Design review of an antibody Fv against a Bacillus group-specific protein

The target is a group-specific protein from Bacillus, possibly a single domain of it: MNLNEELKTILRCKKLLSEAYSVGGGEEIEFIRNGLKYMYFAITSPYNETRYFRIDNWWDTYQLEGKKWLYSMTI

The starting Fv, with each chain numbered sequentially, is: VH: QVQLQQSGPELVRPGVSVKISCKGSGYDFTDGRLHWVKQSHAESLEWIGVINPYNGKPNYNQKFKDKATMTVDISSSTAYLELARLTSEDSAIYYCARELDDSNALGYWGQGTLVTVSS VL: DIVMTQTPKFLLVSAGDKVTITCKASQSVGRYLTWYQQKPGQSPKLLIYYASIRAAGVPDRFTGSGYGTDFTFTISTVQAEDLAVYFCQQTYRRSITFGGGTKVEIK

The predicted pose of the binder on its target:
């Protein structure tokens, strides 16, 4: 595994998710972890509201709603 | 238990269309992408495409773009593959398959549908 | 498309032999490499995913290894019921491709 390539992928995913979900207003996007199928991210507002996302290697994104990951869009 | 049940064999003449089905059970049908795979002979697997049952959006192998149409009917938990303007080159076994929850590998396979195109 | 070159195409072995199958990708697929077994008259069965993870219920005589472009699948002590065609598959790109298959026969 090439750590430089992993970091590039994380940064690209952050950029794409930020654009797709209109991250702004003091919100921050954070990489949480790699899973086997998905990379996991959080977008936290300045008021400590957090939205959880995951994205696979084919750029399908999912948002956590309750206890279930719901497909959102392909970026 | 995840199960994928396909429709029975088809014997058809050249030039017609065929529509085969794949009924999913034992899981939330909208939670797994479904793939279609063609097997022309024992040592030839070809990917036709993938469909996301959540929104019905397909992605096709370019080779099959003008041959295959993938659709889903969420209310019956059934995916469909339609093959148009059949020729003898379309004679094959066609599989539907679902990804694992933790991998995009194909963990669950239908039993296959034999399509025979004869003149 | 990523071309998957699978070798050998055919193996005739005795029960108890070690079987080694190689899959080479025309460009890196990371660990998105999967191995399937297809016994006569059956659907493909998932054996190994993410290059080296055995699927549930798969005996530990089946192993996979590799990263990037060069992948190996091994049956440590082949048994009569392992007669099958074995396929590799990459799922790195959405345009999924399979290797050409390896037919394993037992003497």
């Amino acid at each position: 595994m090439n750590l430089n390539e992993e970091l590039k992928t994380i940064l690209r995913c952050k950029k794409l998710l930020s654009e797709a979900y209109s991250v702004g207003g003091g919100e921050e996007i954070e990489f949480i972890r790699n899973g086997l199928k998905y990379m996991y991210f959080a977008i936290t507002s300045p008021y400590n509201e957090t939205r959880y996302f995951r994205i696979d290697n084919w750029w399908d994104t999912y948002q956590l709603e309750g206890k279930k990951w719901l497909y959102s869009m392909t970026i | 238990q995840v199960q994928l049940q396909q429709s029975g064999p088809e014997l058809v003449r050249p030039g017609v269309s065929v529509k085969i089905s794949c009924k999913g059970s034992g899981y939330d049908f909208t939670d797994g992408r479904l793939h279609w795979v063609k097997q022309s002979h024992a040592e030839s697997l070809e990917w036709i495409g993938v469909i996301n049952p959540y929104n019905g959006k397909p992605n096709y192998n370019q080779k099959f773009k003008d041959k295959a149409t993938m659709t889903v009917d969420i209310s019956s938990s059934t995916a469909y593959l339609e093959l148009a303007r059949l020729t003898s080159e379309d004679s094959a076994i066609y599989y539907c398959a679902r990804e694992l929850d933790d991998s995009n590998a194909l963990g669950y396979w239908g039993q296959g549908t034999l399509v025979t195109v004869s003149s | 498309d990523i071309v998957m070159t699978q070798t050998p195409k055919f193996l005739l072995v005795s029960a108890g032999d070690k079987v080694t199958i190689t899959c080479k990708a025309s460009q890196s697929v990371g660990r998105y490499l999967t191995w399937y077994q297809q016994k006569p008259g059956q659907s493909p069965k998932l054996l190994i995913y993410y290059a080296s993870i055995r699927a549930a219920g798969v005996p530990d005589r089946f192993t996979g290894s590799g990263y990037g472009t060069d992948f190996t699948f091994t049956i440590s002590t082949v048994q009569a019921e392992d007669l099958a065609v074995y396929f590799c598959q990459q799922t790195y790109r959405r345009s999924i491709t399979f290797g050409g298959g390896t037919k394993v026969e037992i003497k």

Every structure here is a computed model, and every gain or loss in binding is an estimate rather than a measurement.

With H:R33Y, L:Y49F, L:Y50N and L:R93A in place, predicted binding is much weaker than for the starting design, which remains the reference (H: and L: mark the heavy and light chains; target residues have no prefix). In the reference, H:R33 forms salt bridges with D56 and D60 and lies against W58, although it sits near the like-charged K37. L:Y50 rests on L36, while L:Y49 and L:R93 only graze the target. The variant has no reliable pose, so the loss of the salt bridges or of the ring beside L36 is only a plausible cause.

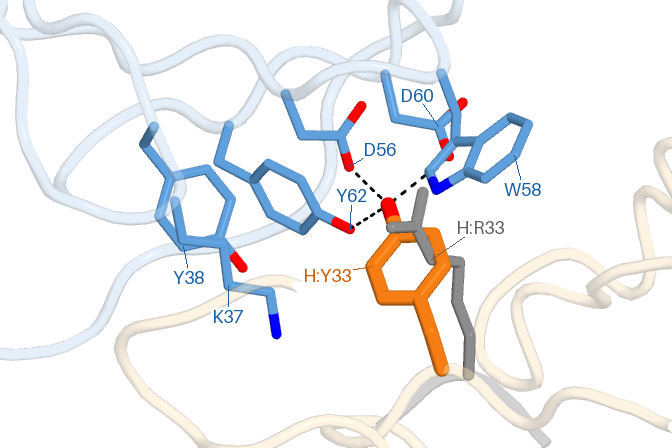
H:R33Y near K37, D56, W58 and D60, with the old side chain in gray, the new one in orange and target residues in blue. Here and below, any dashes link polar atoms that lie close in one sampled model; the text goes by what most predictions agree on, which may be fewer bonds.

With H:D31Y and L:R94F, the binder is expected to bind far less tightly. H:D31 only brushes K68, but L:R94 lies along W58 and hydrogen-bonds to its backbone. Phenylalanine could cover a tryptophan, yet its side chain cannot donate that bond. This may be the larger cost, though the model cannot place the variant with confidence.

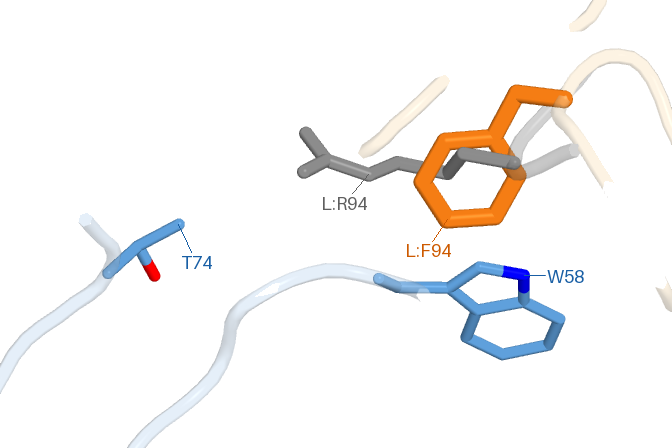
L:R94F beside W58 and T74.

The binder with H:D28F and H:N52T should bind much less avidly than the reference. H:D28 pairs with K68, and phenylalanine removes the charge needed for that salt bridge. H:N52 has only marginal contact with D60 and Y71. No dependable pose emerges, but the acid is the more obvious loss.

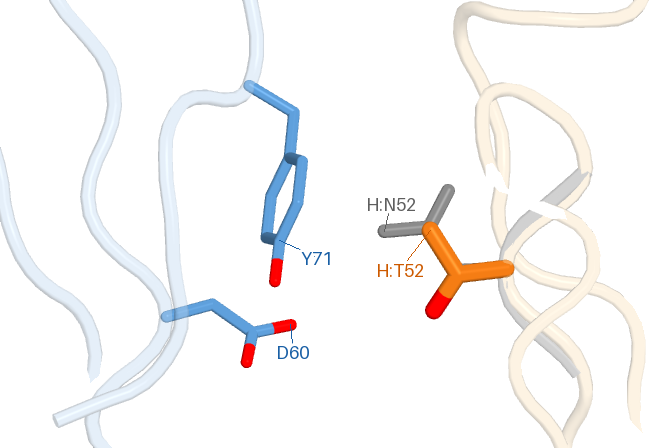
H:N52T near D60 and Y71, with the variant laid onto the earlier design's pose.

For H:D28N, H:D31R, H:N52Y and L:T91N, the predicted change in binding is a large decrease, and the binding geometry is unresolved. The first two replacements neutralize the partner of K68 and put a positive charge nearby, an unpromising combination beside a lysine. H:N52Y adds bulk near D60 and Y71. L:T91 bonds to N57 and W58 through its backbone, so any effect there would probably come through the shape of CDR-L3.

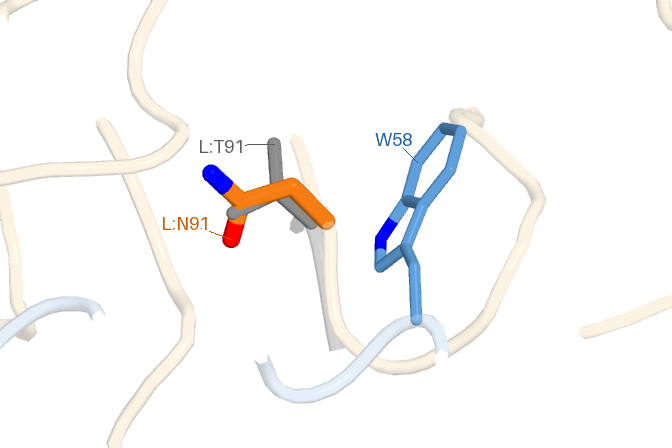
L:T91N beside W58.

With H:S103R and L:R94P in place, modelled binding is far weaker than for the reference. H:S103 lies just within reach of K37, where arginine could be repelled. Proline removes the long side chain that L:R94 lays against W58 and also constrains the loop. Without a trustworthy pose, these effects cannot be separated.

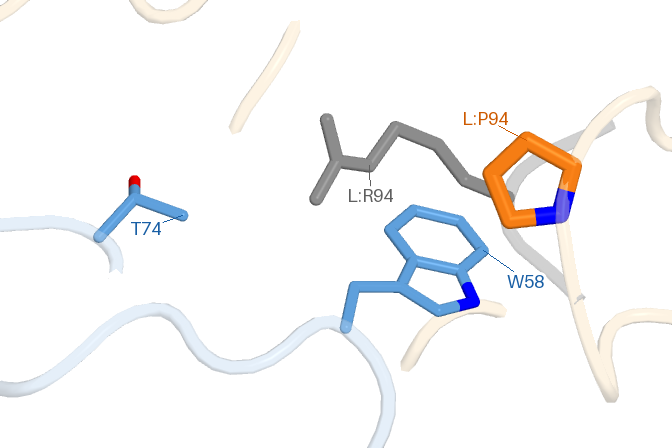
L:R94P near W58 and T74, with the variant laid onto the earlier design's pose.

With H:K57Q and L:G30E, the binder is expected to bind more tightly. H:K57 only skims T74, whereas the neutral amide of H:Q57 hydrogen-bonds to Y71. Nearby, H:Y54 gains contact with L70. L:30 makes no persistent contact as either glycine or glutamate, so the visible improvement lies in CDR-H2, though an indirect light-chain contribution is possible. Both replacements carry forward into the new reference.

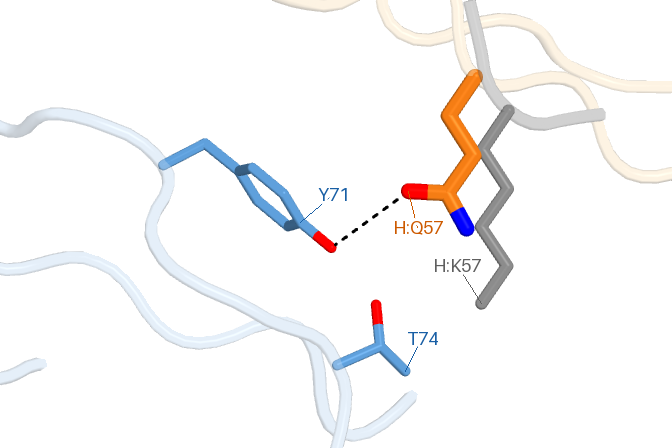
H:K57Q beside Y71 and T74.

The binder with H:N52I, H:S103N, L:Y92T and L:R94V should bind far less avidly than this reference. Here L:R94 forms a salt bridge with D60 as well as engaging W58, and valine has neither the reach nor the charge to do the same. L:Y92 bonds to N57 through its backbone, and the two heavy-chain positions make only slight contact. The variant's placement is uncertain, leaving the arginine as a suspect only.

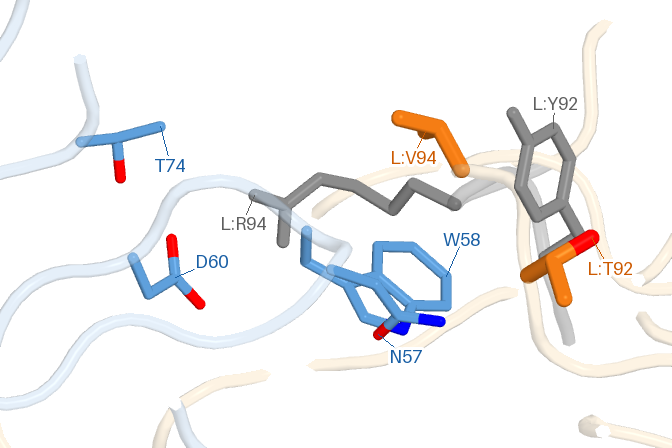
L:R94V and L:Y92T near N57, W58 and D60.

For H:R33D, H:Q57L, H:P58A and L:R93T, the prediction is a decrease in binding. H:D33 gives up the arginine's salt bridges to D56 and D60 and its contact with W58, and merely grazes Y62. H:L57 lies against Y71 but cannot hydrogen-bond to it, while H:58 stays out of steady contact. H:H35 also loses W58, H:N55 loses Y71, and the H:L100 backbone loses its bond to K37. New hydrogen bonds from the L:T93 backbone to W58 and from H:T30 to K68 apparently do not make up for this, and the reference stands.

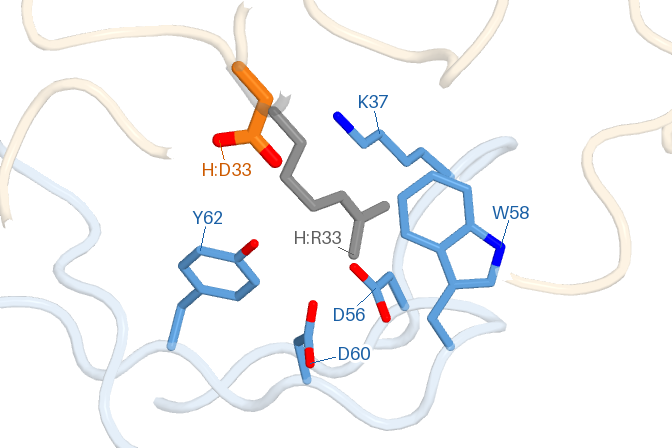
H:R33D among K37, D56, W58, D60 and Y62.

With H:R33E, H:N52K, H:N104H and L:R31M in place, predicted binding is stronger than for the reference. H:E33 also gives up the arginine's salt bridges, and it sits close to the like-charged D56 and D60, but it reaches Y62 with a hydrogen bond. Meanwhile H:K52 turns a marginal position into a salt bridge with D60 and lies against Y71. The lysine probably takes over part of the arginine's role, a compensation the H:R33D variant lacks.

H:H104 trades the asparagine's hydrogen bond to N57 for one to D56, keeps W58 and adds contact with K37 and D56. L:M31 loses a faint contact with M1. Elsewhere, H:Q57 settles against Y71 as H:N55 leaves it, and L:Y50 gains a hydrogen bond to the L36 backbone. The gain belongs to the set, and all four replacements enter the reference.

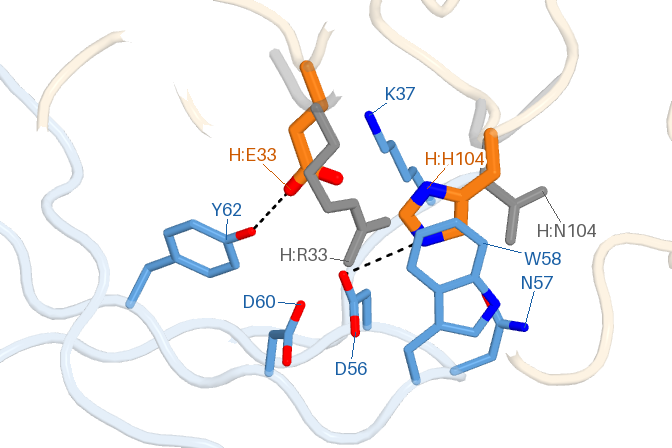
H:R33E and H:N104H among K37, D56, N57, W58, D60 and Y62.

With L:Y32Q and L:R94H, the binder is expected to bind much less tightly, and no convincing complex is obtained. Glutamine removes the ring that L:Y32 sets against N57. Histidine is shorter than arginine and mostly uncharged, so it is unlikely to both cover W58 and pair with D60.

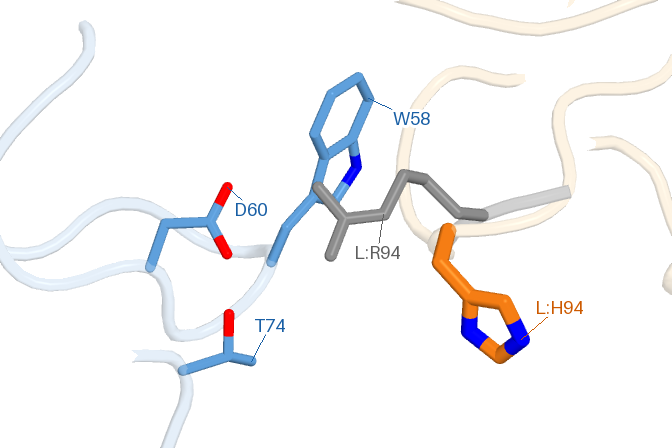
L:R94H near W58 and D60, with the variant laid onto the earlier design's pose.

The binder with H:D101E, H:D102L, L:Y32L and L:T91Q should bind much less avidly than the reference. H:D101 only brushes K37 and Y38, while H:D102 rests against L36. Leucine might seem a natural partner for L36, but it comes with changes to the residues that meet N57 and W58 from the light chain. The pose is too uncertain to show which replacement matters.

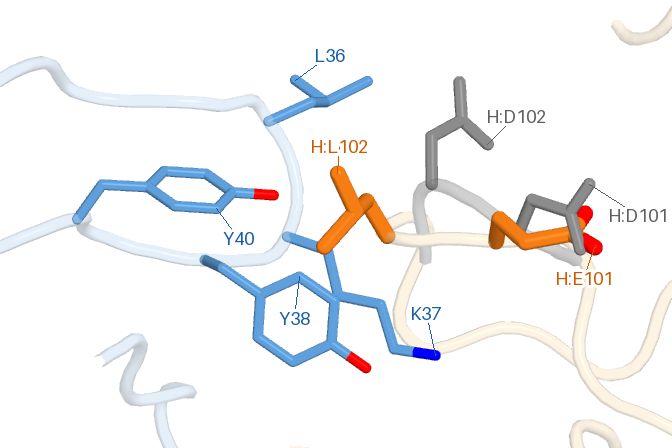
H:D102L and H:D101E near L36, K37 and Y38, with the variant laid onto the earlier design's pose.

For H:K52N and L:I96V, the computed change in binding is a decrease. Restoring asparagine removes the salt bridge to D60 and leaves only slight contact with Y71. H:E33 loses its bond to Y62, though it also moves clear of D56, and H:Q57 no longer rests against Y71. Since L:V96 still contacts W58, the lysine is the likelier explanation, consistent with H:E33 needing a positive neighbor.

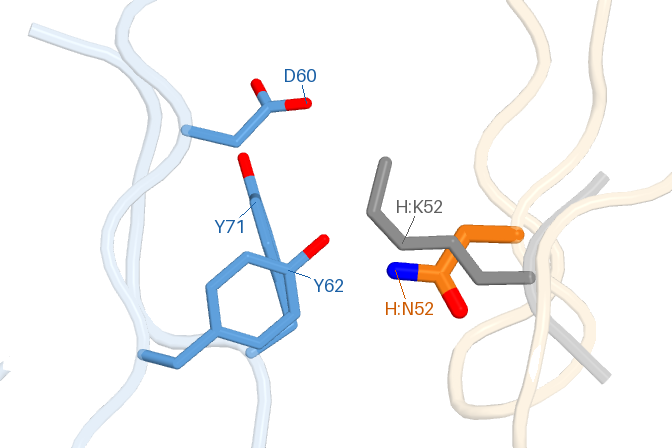
H:K52N beside D60, Y62 and Y71.

With H:D28P, H:Y54K, H:D102H and L:R93N in place, modelled binding is much weaker than for the reference. Proline cannot keep the salt bridge to K68, and histidine changes the size and charge of the residue beside L36. H:Y54 and L:R93 have only glancing contact with Y71 and W58, respectively. The set removes two acids and adds a lysine, which may suit this surface poorly, but there is no reliable pose to check.

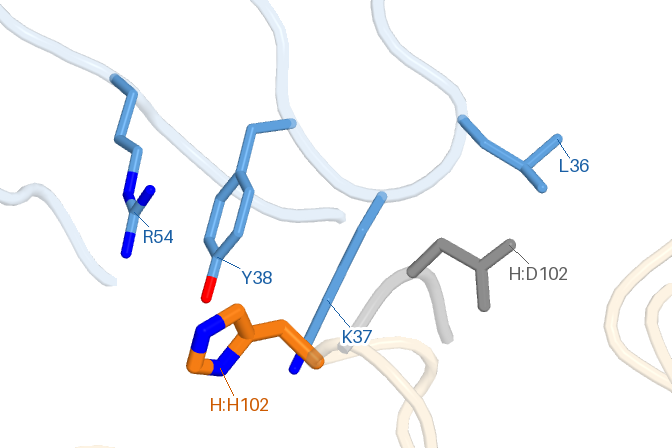
H:D102H near L36, K37 and R54, with the variant laid onto the earlier design's pose.

With H:D28E and H:S103Y, the binder is expected to bind less tightly. Glutamate keeps the charge but loses the salt bridge, only grazing K68, which suggests that length matters here too. H:Y103 reaches L36, while H:D102 leaves it and forms a backbone-to-backbone hydrogen bond with K37. H:H104 loses its close fit against D56, and L:Y50 loses its bond to the L36 backbone. The larger side chain seems to rearrange existing contacts more than add to them.

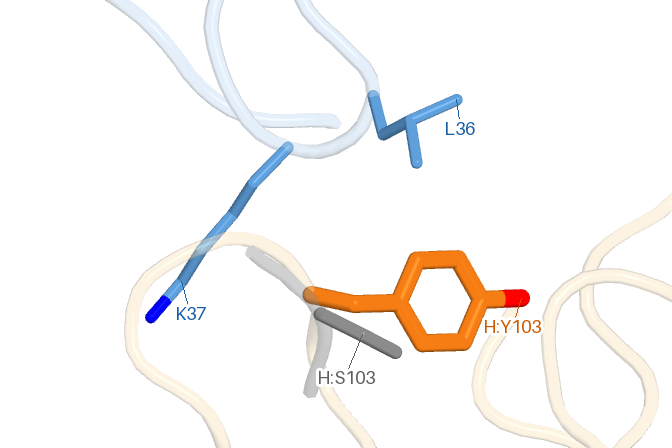
H:S103Y beside L36 and K37.

The binder with H:L100T, L:M31N, L:R93T and L:I96T should bind more avidly than the reference. L:T93 forms a backbone hydrogen bond to W58, where arginine has only a passing contact. The same bond appears in the earlier L:R93T variant, so threonine may favor a suitable loop shape. H:T100 grazes K37 just as leucine does, and L:N31 remains out of steady contact. L:T96 gives up contact with W58, and H:H104 fits less closely against D56, so the contacts only partly explain the gain. All four replacements carry forward.

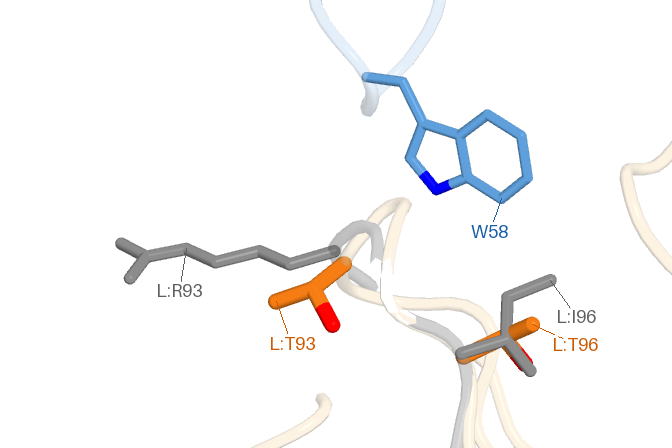
L:R93T and L:I96T beside W58.

For H:K52V and H:D102Y, the predicted change in binding is a large decrease. H:V52 still lies against Y71 but cannot pair with D60, and H:Y102 keeps contact with L36 while removing an acid. H:N55 regains Y71, and the backbones of H:T100 and H:S103 bond to K37, yet these additions do not compensate. As with H:K52N, losing the positive charge near D60 is a likely cost, though H:D102Y may share the blame.

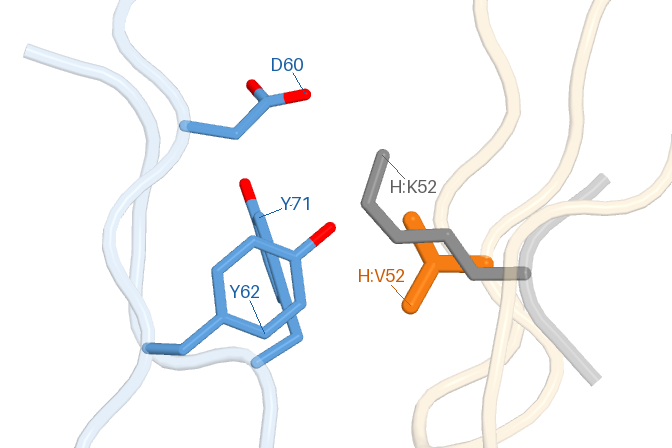
H:K52V beside D60, Y62 and Y71.

The best design overall is the reference completed by H:L100T, L:M31N, L:R93T and L:I96T. Relative to the start, it carries H:R33E, H:N52K, H:K57Q, H:L100T, H:N104H, L:G30E, L:R31N, L:R93T and L:I96T. Its predicted binding is far stronger than that of the starting Fv, with moderate confidence in the modelled interface.

Its sequence is: VH: QVQLQQSGPELVRPGVSVKISCKGSGYDFTDGELHWVKQSHAESLEWIGVIKPYNGQPNYNQKFKDKATMTVDISSSTAYLELARLTSEDSAIYYCARETDDSHALGYWGQGTLVTVSS VL: DIVMTQTPKFLLVSAGDKVTITCKASQSVENYLTWYQQKPGQSPKLLIYYASIRAAGVPDRFTGSGYGTDFTFTISTVQAEDLAVYFCQQTYTRSTTFGGGTKVEIK

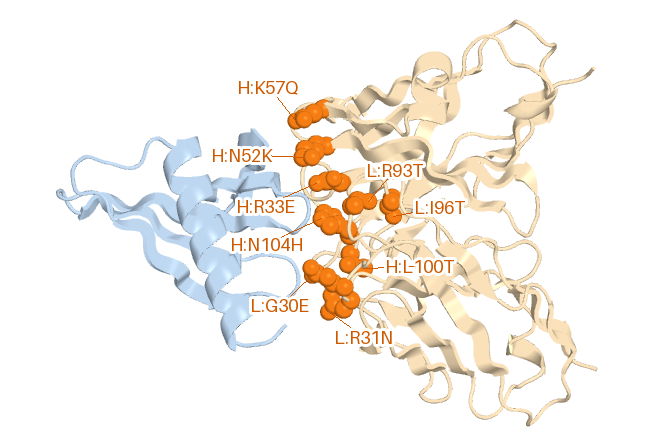
The whole final complex, with the target in pale blue, the binder in pale orange and side chains that differ from the start as orange spheres.

The predictions favor a binder that surrounds N57 and W58. The backbone of L:91 to L:93 supplies hydrogen bonds, with threonine favored at L:93, while H:H35, H:H104 and L:R94 enclose the tryptophan and L:Y32 covers N57. The neighboring acids call for long positive side chains at L:94 and H:52 to meet D60, and a hydrogen-bonding ring at H:104 to meet D56. Glutamate at H:33 reaches Y62, but is favored only in the company of H:K52.

Around this center, the models favor acids opposite the target's lysines: aspartate at H:28 for K68 and glutamate at H:99 for K37. L36 takes L:Y50, L:I53 and H:D102, while L70 and Y71 take H:Y54, the chain of H:K52 and a neutral glutamine at H:57.

The changes to avoid are replacing L:R94, H:D28, H:D102, L:Y32 or L:T91, removing the charge of H:K52, and enlarging H:S103. Every variant that does so is predicted to bind less well, although each carries other replacements too, so the evidence against any single one is indirect.